# Reading a minibinder's interface with pyridoxamine 5'-phosphate oxidase

The target, pyridoxamine 5'-phosphate oxidase from Enemella dayhoffiae: MNDPVQELDESECWRLLGSQQVGRLATGAQPRPEIFPVNFVLDEGSIVFRTAPGNKLITLVINNQVAFEVDEYAAEASGWSVVCHGRAAIVEDAERIDRIAGLGLQPWVSTIKTHYVAIEVDEITGRRFNFGEQPEIEG

The starting 93-residue binder: QNPLAPVLTLLKIFDGPELLEGIRTAFQGIPENPSLTVSPEDVKALREELEAFAKRVENRELVREIGQSTLDFLRSMGIEDTSFAEEVIREAQ

Here is the predicted structure of the unmutated complex.
Amino acid sequence: MNDPVQELDESECWRLLGSQQVGRLATGAQPRPEIFPVNFVLDEGSIVFRTAPGNKLITLVINNQVAFEVDEYAAEASGWSVVCHGRAAIVEDAERIDRIAGLGLQPWVSTIKTHYVAIEVDEITGRRFNFGEQPEIEG
Amino acid sequence: QNPLAPVLTLLKIFDGPELLEGIRTAFQGIPENPSLTVSPEDVKALREELEAFAKRVENRELVREIGQSTLDFLRSMGIEDTSFAEEVIREAQ
Repeated sequence: MNDPVQELDESECWRLLGSQQVGRLATGAQPRPEIFPVNFVLDEGSIVFRTAPGNKLITLVINNQVAFEVDEYAAEASGWSVVCHGRAAIVEDAERIDRIAGLGLQPWVSTIKTHYVAIEVDEITGRRFNFGEQPEIEG
Repeated sequence: QNPLAPVLTLLKIFDGPELLEGIRTAFQGIPENPSLTVSPEDVKALREELEAFAKRVENRELVREIGQSTLDFLRSMGIEDTSFAEEVIREAQ
């Protein structure tokens, strides 16, 4: 690697996104942005997660513009980050709900009502980092 | 397309006290944006969803407050078709 920060092409971004099970959801302003970790799956180019009813879900309905980020770092010098921008919507179609549950978003405890939310991705970008050793300072 | 779509979704899905601030927020943005247009079809959808909400939700104080927020919105937009919101308020007692 000649460049310590390299832009990833889109296909590599999707591959890396699909390698992760937890990401960071960033909501749009309402009145200010919030960030939440969520467990997710990919469903045909959509990012899907489950959430309980509450203020987070209301915020997503009011302002559906979101960002979603995944990353992975090696301990010291290398890693990657993928960021998606898109539109969140509650999944209402029964067949889609069944498919999503089968992809691994089953609730562990079923006493709480939840909703699936799908992010339709409008833009995906990513970067790979390899910084190496710090430059030596000559004394 | 429908500037009321967030309101319709909230009315369909939620039934708790957190809904009230969400509904107020969703309504508030519409008169402040002159590029948004509320059509008679949009008002009809709002009526249908509000009426369904009022039948579905047991918390009568919440129903009354959502009805009042809807009425306030309709008036702020100069929409004369307000009677369905007034009925929801009255029946929530």

The site centres on a target helix bearing Leu57, Ile58, Val61 and Ile62. Nearby are the target's loop residues Pro53, Gly54 and Glu92 and its strand residues Ile90 and His115. The binder faces them with its first two helices and the connecting loop.

Every structure and binding outcome here is predicted by computer rather than measured. Each variant is built on and compared with the working design, the highest-ranked sequence so far. Replacements are always in the binder.

## The first helix and the outer surface

Lys12→Met + Ile13→Met alters a salt bridge to target Glu92 and a contact with target Ile90 and His115. The variant ranks lower. Met12 only grazes Glu92, and Met13 keeps Ile90 but misses His115. Losing either the charge pair or the histidine contact could be responsible.

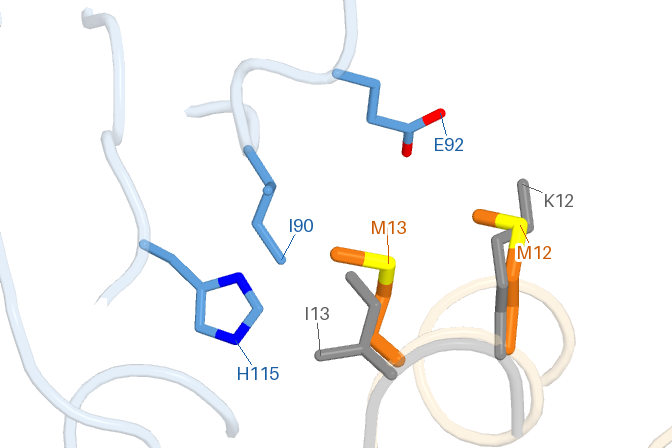
Lys12→Met and Ile13→Met near target Ile90, Glu92 and His115, with old side chains gray, new ones orange and target residues blue. Throughout, dashed lines are the polar contacts of just the one model drawn; the text follows the consensus of the predictions, so the two can differ.

Glu32→Asp + Glu49→Arg changes residues in the second and third helices that have no lasting hold on the target. This pair ranks higher and enters the working design. Neither new side chain engages the target, so direct contacts do not explain the gain.

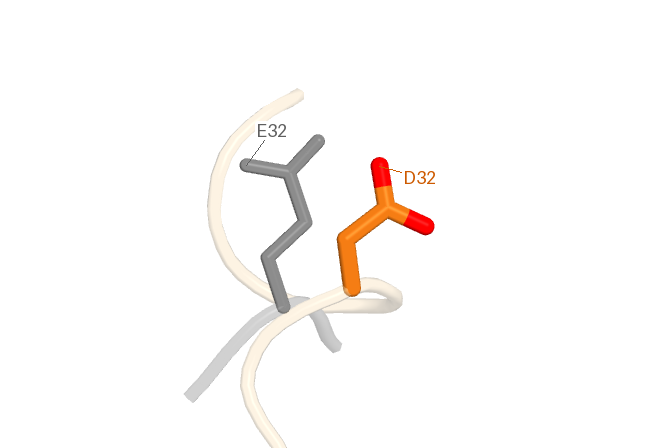
Glu32→Asp, with no target residue close enough to draw.

## The second helix and the connecting loop

In Lys12→Ala + Glu18→Arg, the old lysine pairs with target Glu92 and the old glutamate lies against target Gly54 and Ile58. The result ranks far lower. Ala12 loses the salt bridge, Arg18 shifts to target Asn55, and binder Thr25 leaves target Gln30. The charge pair may again matter, though reversing the charge at position 18 could also hurt.

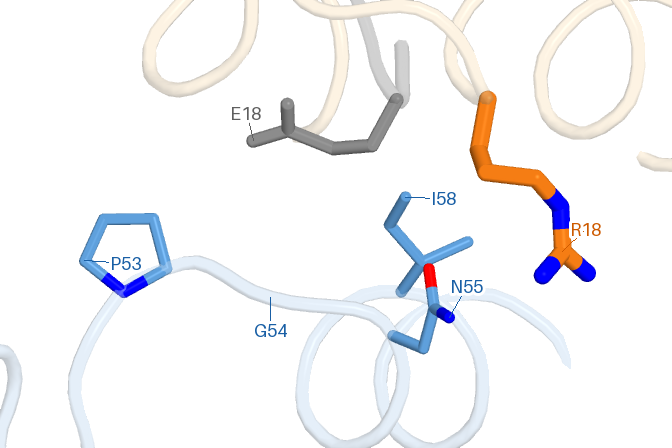
Glu18→Arg beside target Pro53, Gly54, Asn55 and Ile58.

Ile30→Val + Ser83→Ala involves positions away from the interface. The ranking is essentially unchanged, and the working design stays. Both new residues remain clear of the target. Binder Thr25 loses target Gln30 here too, suggesting that this contact is dispensable.

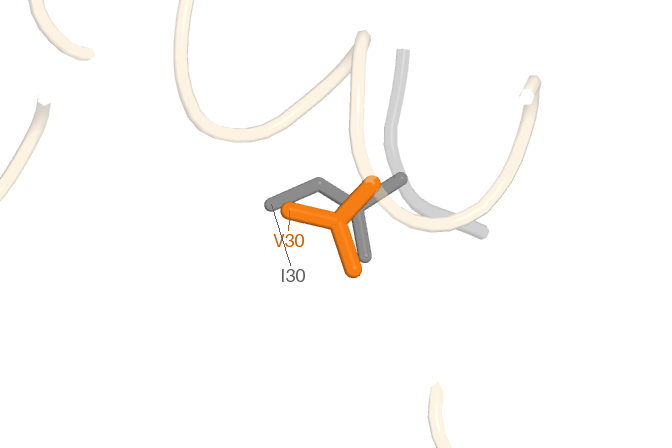
Ile30→Val, with no target residue within drawing range.

Gly22→Trp + Ala26→Gly replaces small residues that brush the target helix, Gly22 at Ile58 and Ile62, and Ala26 at Ile62. It ranks far lower. Trp22 meets both isoleucines and binder Ile13 gains target Leu57, but binder Glu18 loses Ile58 and Thr25 loses Ile62 and Gln30. The bulky ring may wedge the helices apart, while the flexible Gly26 may weaken its own helix.

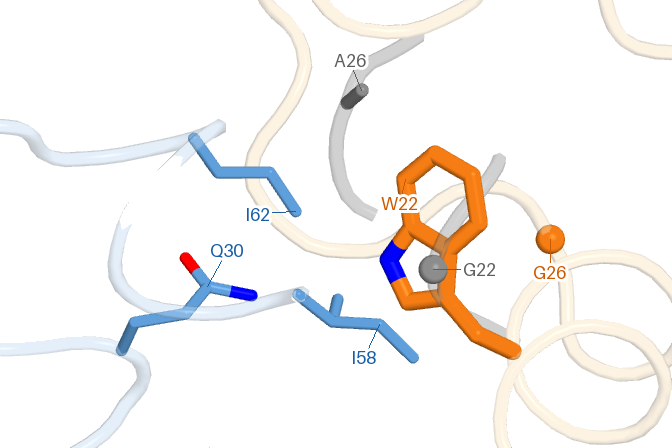
Gly22→Trp and Ala26→Gly near target Gln30, Ile58 and Ile62.

Next comes Thr9→Lys + Phe14→Leu + Glu18→Lys + Ala26→Arg. On the target, Thr9 touches Val61, Phe14 covers Pro53, Leu57 and Ile58, Glu18 meets Gly54 and Ile58, and Ala26 skims Ile62. This variant ranks far lower, and the prediction cannot place it reliably. Long cationic side chains probably suit this nonpolar surface poorly, but no single replacement can be blamed.

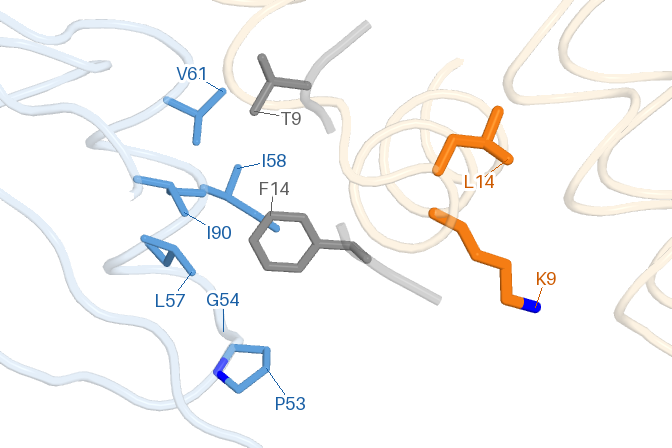
Phe14→Leu and Thr9→Lys, laid onto the earlier design's pose, with target Pro53, Gly54, Leu57, Ile58, Val61 and Ile90.

Thr9→Glu + Phe14→Ile revisits the contact with target Val61 and the ring over target Pro53, Leu57 and Ile58. A lower rank follows. Glu9 touches Val61 and Ile90 but brings its negative charge near target Glu92. Ile14 gives up Leu57, which binder Ile13 picks up. Charge repulsion and the smaller side chain at position 14 are both plausible costs.

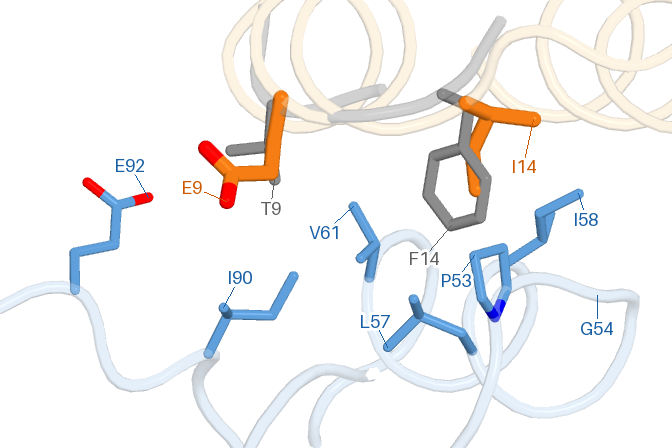
Phe14→Ile and Thr9→Glu among target Pro53, Gly54, Leu57, Ile58, Val61, Ile90 and Glu92.

Leu10→Met + Glu18→Gly changes a leucine nestled among target Ile58, Val61 and Ile62, and the glutamate against target Gly54 and Ile58. The pair ranks far lower. Met10 retains only Ile62, and Gly18 hardly reaches target Asn55 and Ile58. Both replacements thin the cover over Ile58, a likely reason for the drop.

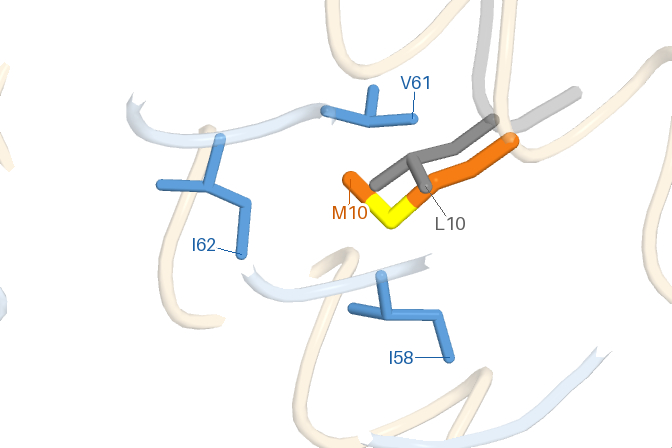
Leu10→Met facing target Ile58, Val61 and Ile62.

## The strand patch and the target helix

Ile13→Phe + Glu80→Ser changes the residue against target Ile90 and His115, along with a loop residue outside the interface. It ranks higher, and both replacements are carried forward. Phe13 keeps those partners and adds target Glu92, while Ser80 stays out of contact. The broad ring probably covers this patch better, although the serine may contribute.

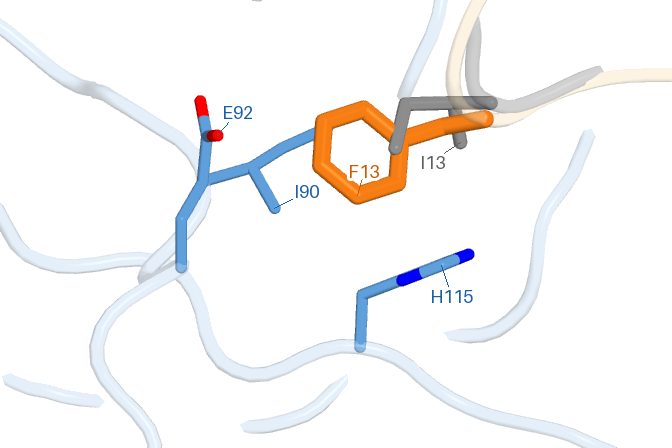
Ile13→Phe beside target Ile90, Glu92 and His115.

With Leu19→Tyr + Ile30→Val, the old leucine just reaches target Ile58 and the old isoleucine makes no regular contact. The variant ranks far lower. Tyr19 settles against Ile58, but binder Phe14 and Glu18 both lose that residue, and Glu18 also leaves target Gly54. In this pose, the ring seems to displace its neighbours.

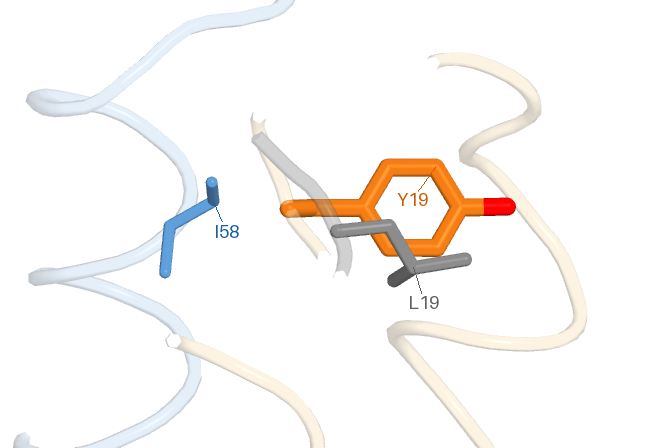
Leu19→Tyr next to target Ile58.

Pro6→Ala + Ala26→Tyr + Ser35→Gly + Arg49→Gln alters a contact with target Val61, a light touch on target Ile62 and two positions off the interface. This set ranks far lower. Ala6 meets Val61 and Ile62, and Tyr26 meets Ile62, which binder Thr25 loses. Crowding there is possible, as is a cost from the distant replacements.

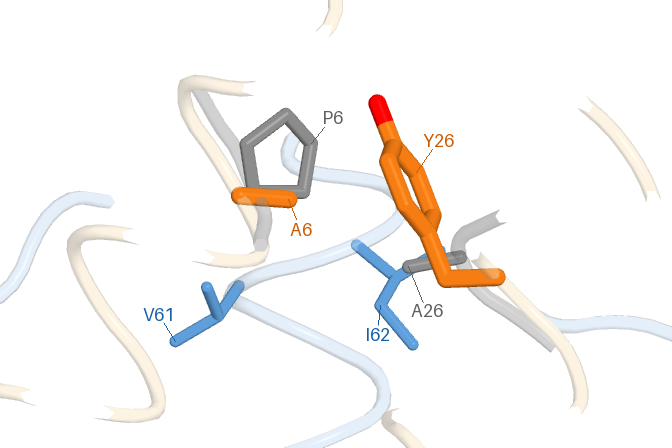
Pro6→Ala and Ala26→Tyr near target Val61 and Ile62.

Phe13→Ile + Ile30→Val + Pro31→Leu + Ser83→Ala replaces the ring against target Ile90, Glu92 and His115, plus three residues that do not engage the target. It ranks lower. Ile13 loses Glu92, although binder Phe14 gains target Gly54 and Thr25 regains target Gln30. Since Val30 and Ala83 together made little difference earlier, this supports phenylalanine at position 13, with Leu31 an alternative explanation.

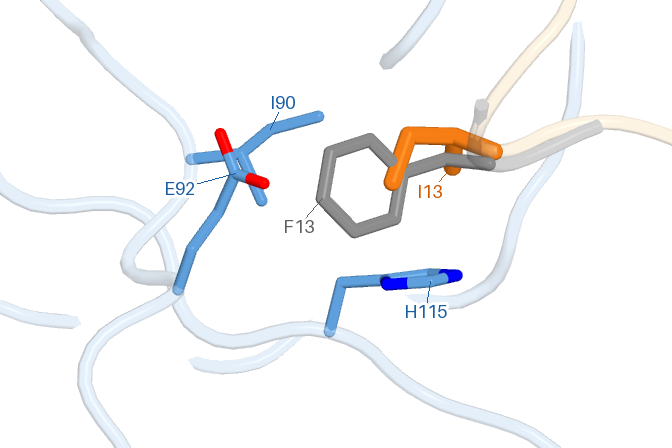
Phe13→Ile beside target Ile90, Glu92 and His115.

## The Pro53–Gly54 loop and the Ile62 edge

Leu19→Tyr + Glu41→Gln combines the position that grazes target Ile58 with one away from the site. The outcome is a far lower rank. Tyr19 contacts target Pro53 and Ile58, while binder Glu18 again loses target Gly54 and Ile58. The extra packing apparently fails to make up for dislodging the glutamate.

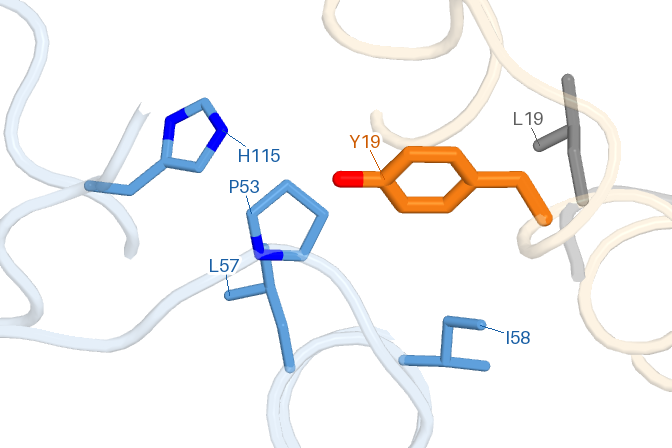
Leu19→Tyr with target Pro53, Leu57, Ile58 and His115.

Phe14→Tyr + Ala26→Gly modifies the ring over target Pro53, Leu57 and Ile58 and the methyl group near target Ile62. It ranks far lower, with no dependable binding geometry predicted. Burying a hydroxyl among nonpolar groups could be costly, but Gly26, shared with an earlier low-ranking variant, is equally suspect.

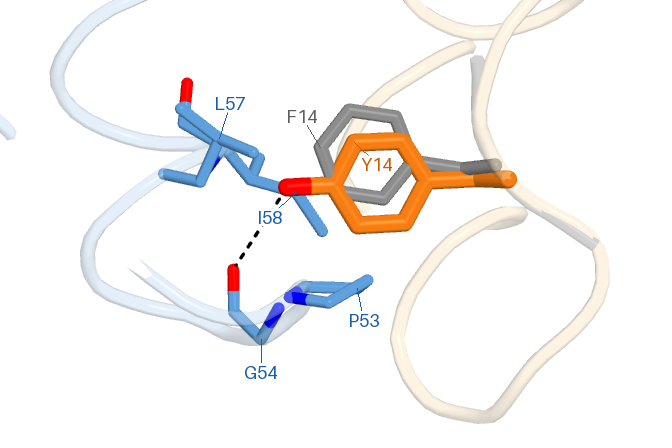
Phe14→Tyr near target Pro53, Gly54, Leu57 and Ile58.

In Asp15→Ser + Thr25→Asp, the old aspartate has no consistent partner and the threonine rests against target Ile62. The variant ranks lower. Ser15 finds no partner either, and Asp25 scarcely touches Ile62. A carboxylate is probably a poor substitute for threonine's methyl group beside a hydrocarbon side chain.

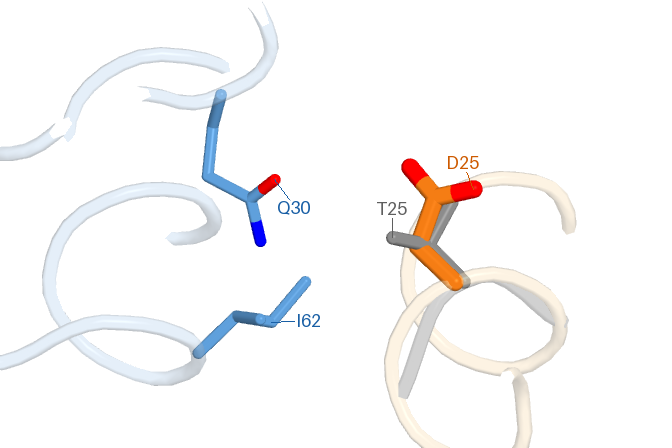
Thr25→Asp near target Gln30 and Ile62.

Pro6→Ile + Ala26→Asn changes the contact with target Val61 and the glancing one with target Ile62. This pair ranks lower. Ile6 shifts to Ile62, Asn26 makes no lasting contact, and binder Gln1 gains hydrogen bonds to target Asn64 and the backbone of Val61 and Ile62. Meanwhile, binder Glu18 loses target Gly54 and Thr25 loses Ile62. Bonds from a chain end, which is often mobile, may not repay that lost packing.

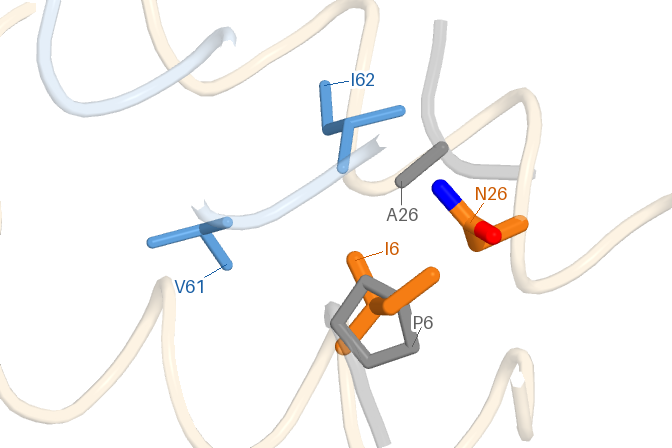
Pro6→Ile and Ala26→Asn beside target Val61 and Ile62.

Leu19→Tyr + Pro31→Leu + Glu41→Gln + Glu87→Arg changes the leucine at the edge of target Ile58 and three residues outside the interface. The variant ranks higher and becomes the working design. Tyr19 lies against Ile58 and now hydrogen-bonds to the backbone of target Gly54. Binder Glu18 keeps Ile58 and gains target Asn55, Asp15 gains target Pro53, and Leu10 regains target Ile62, while Phe14 loses its contacts.

Tyr19 with Gln41 ranked far lower before, so the difference comes with Leu31, Arg87 or both. Neither touches the target. They may adjust the binder's fold so that the tyrosine finds a partner for its hydroxyl without evicting Glu18.

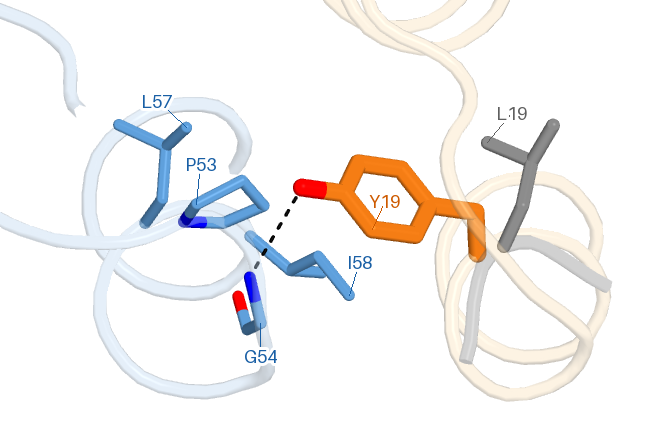
Leu19→Tyr with target Pro53, Gly54, Leu57 and Ile58.

## The whole interface

This last variant is the best overall, ranking far higher than the start, with a confidently predicted interface. It carries Ile13→Phe + Leu19→Tyr + Pro31→Leu + Glu32→Asp + Glu41→Gln + Glu49→Arg + Glu80→Ser + Glu87→Arg.

Its sequence: QNPLAPVLTLLKFFDGPEYLEGIRTAFQGILDNPSLTVSPQDVKALRERLEAFAKRVENRELVREIGQSTLDFLRSMGISDTSFAERVIREAQ

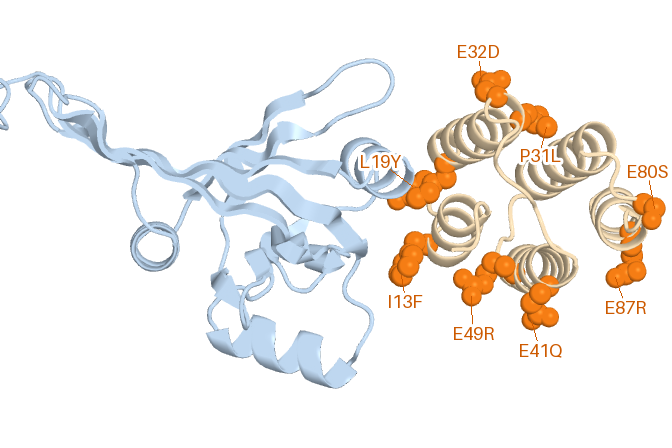
The final complex, with the target pale blue, the binder pale orange and side chains that differ from the start as orange spheres.

The predictions favor close nonpolar cover of target Ile58, Val61 and Ile62, supplied by binder Leu10 with the compact Pro6, Thr9 and Thr25. They favor an aromatic ring at binder position 13 over target Ile90 and His115, and a positive charge at position 12 for target Glu92. Binder Glu18 is best kept against Ile58. Tyrosine at position 19 is favored only in the setting where it also bonds to the Gly54 backbone, so distant residues deserve attention too.

The predictions discourage acidic residues at binder positions 9 and 25, bulk at 22, and glycine at 18 or 26. Every variant replacing Phe14 or Ala26 ranks lower, even though Phe14 leaves the interface in the final pose. Because replacements always come in groups, these preferences are inferences, but the pattern recurs: a new contact tends to accompany a lower rank when the binder's second helix loses its hold on target Ile58 or Ile62.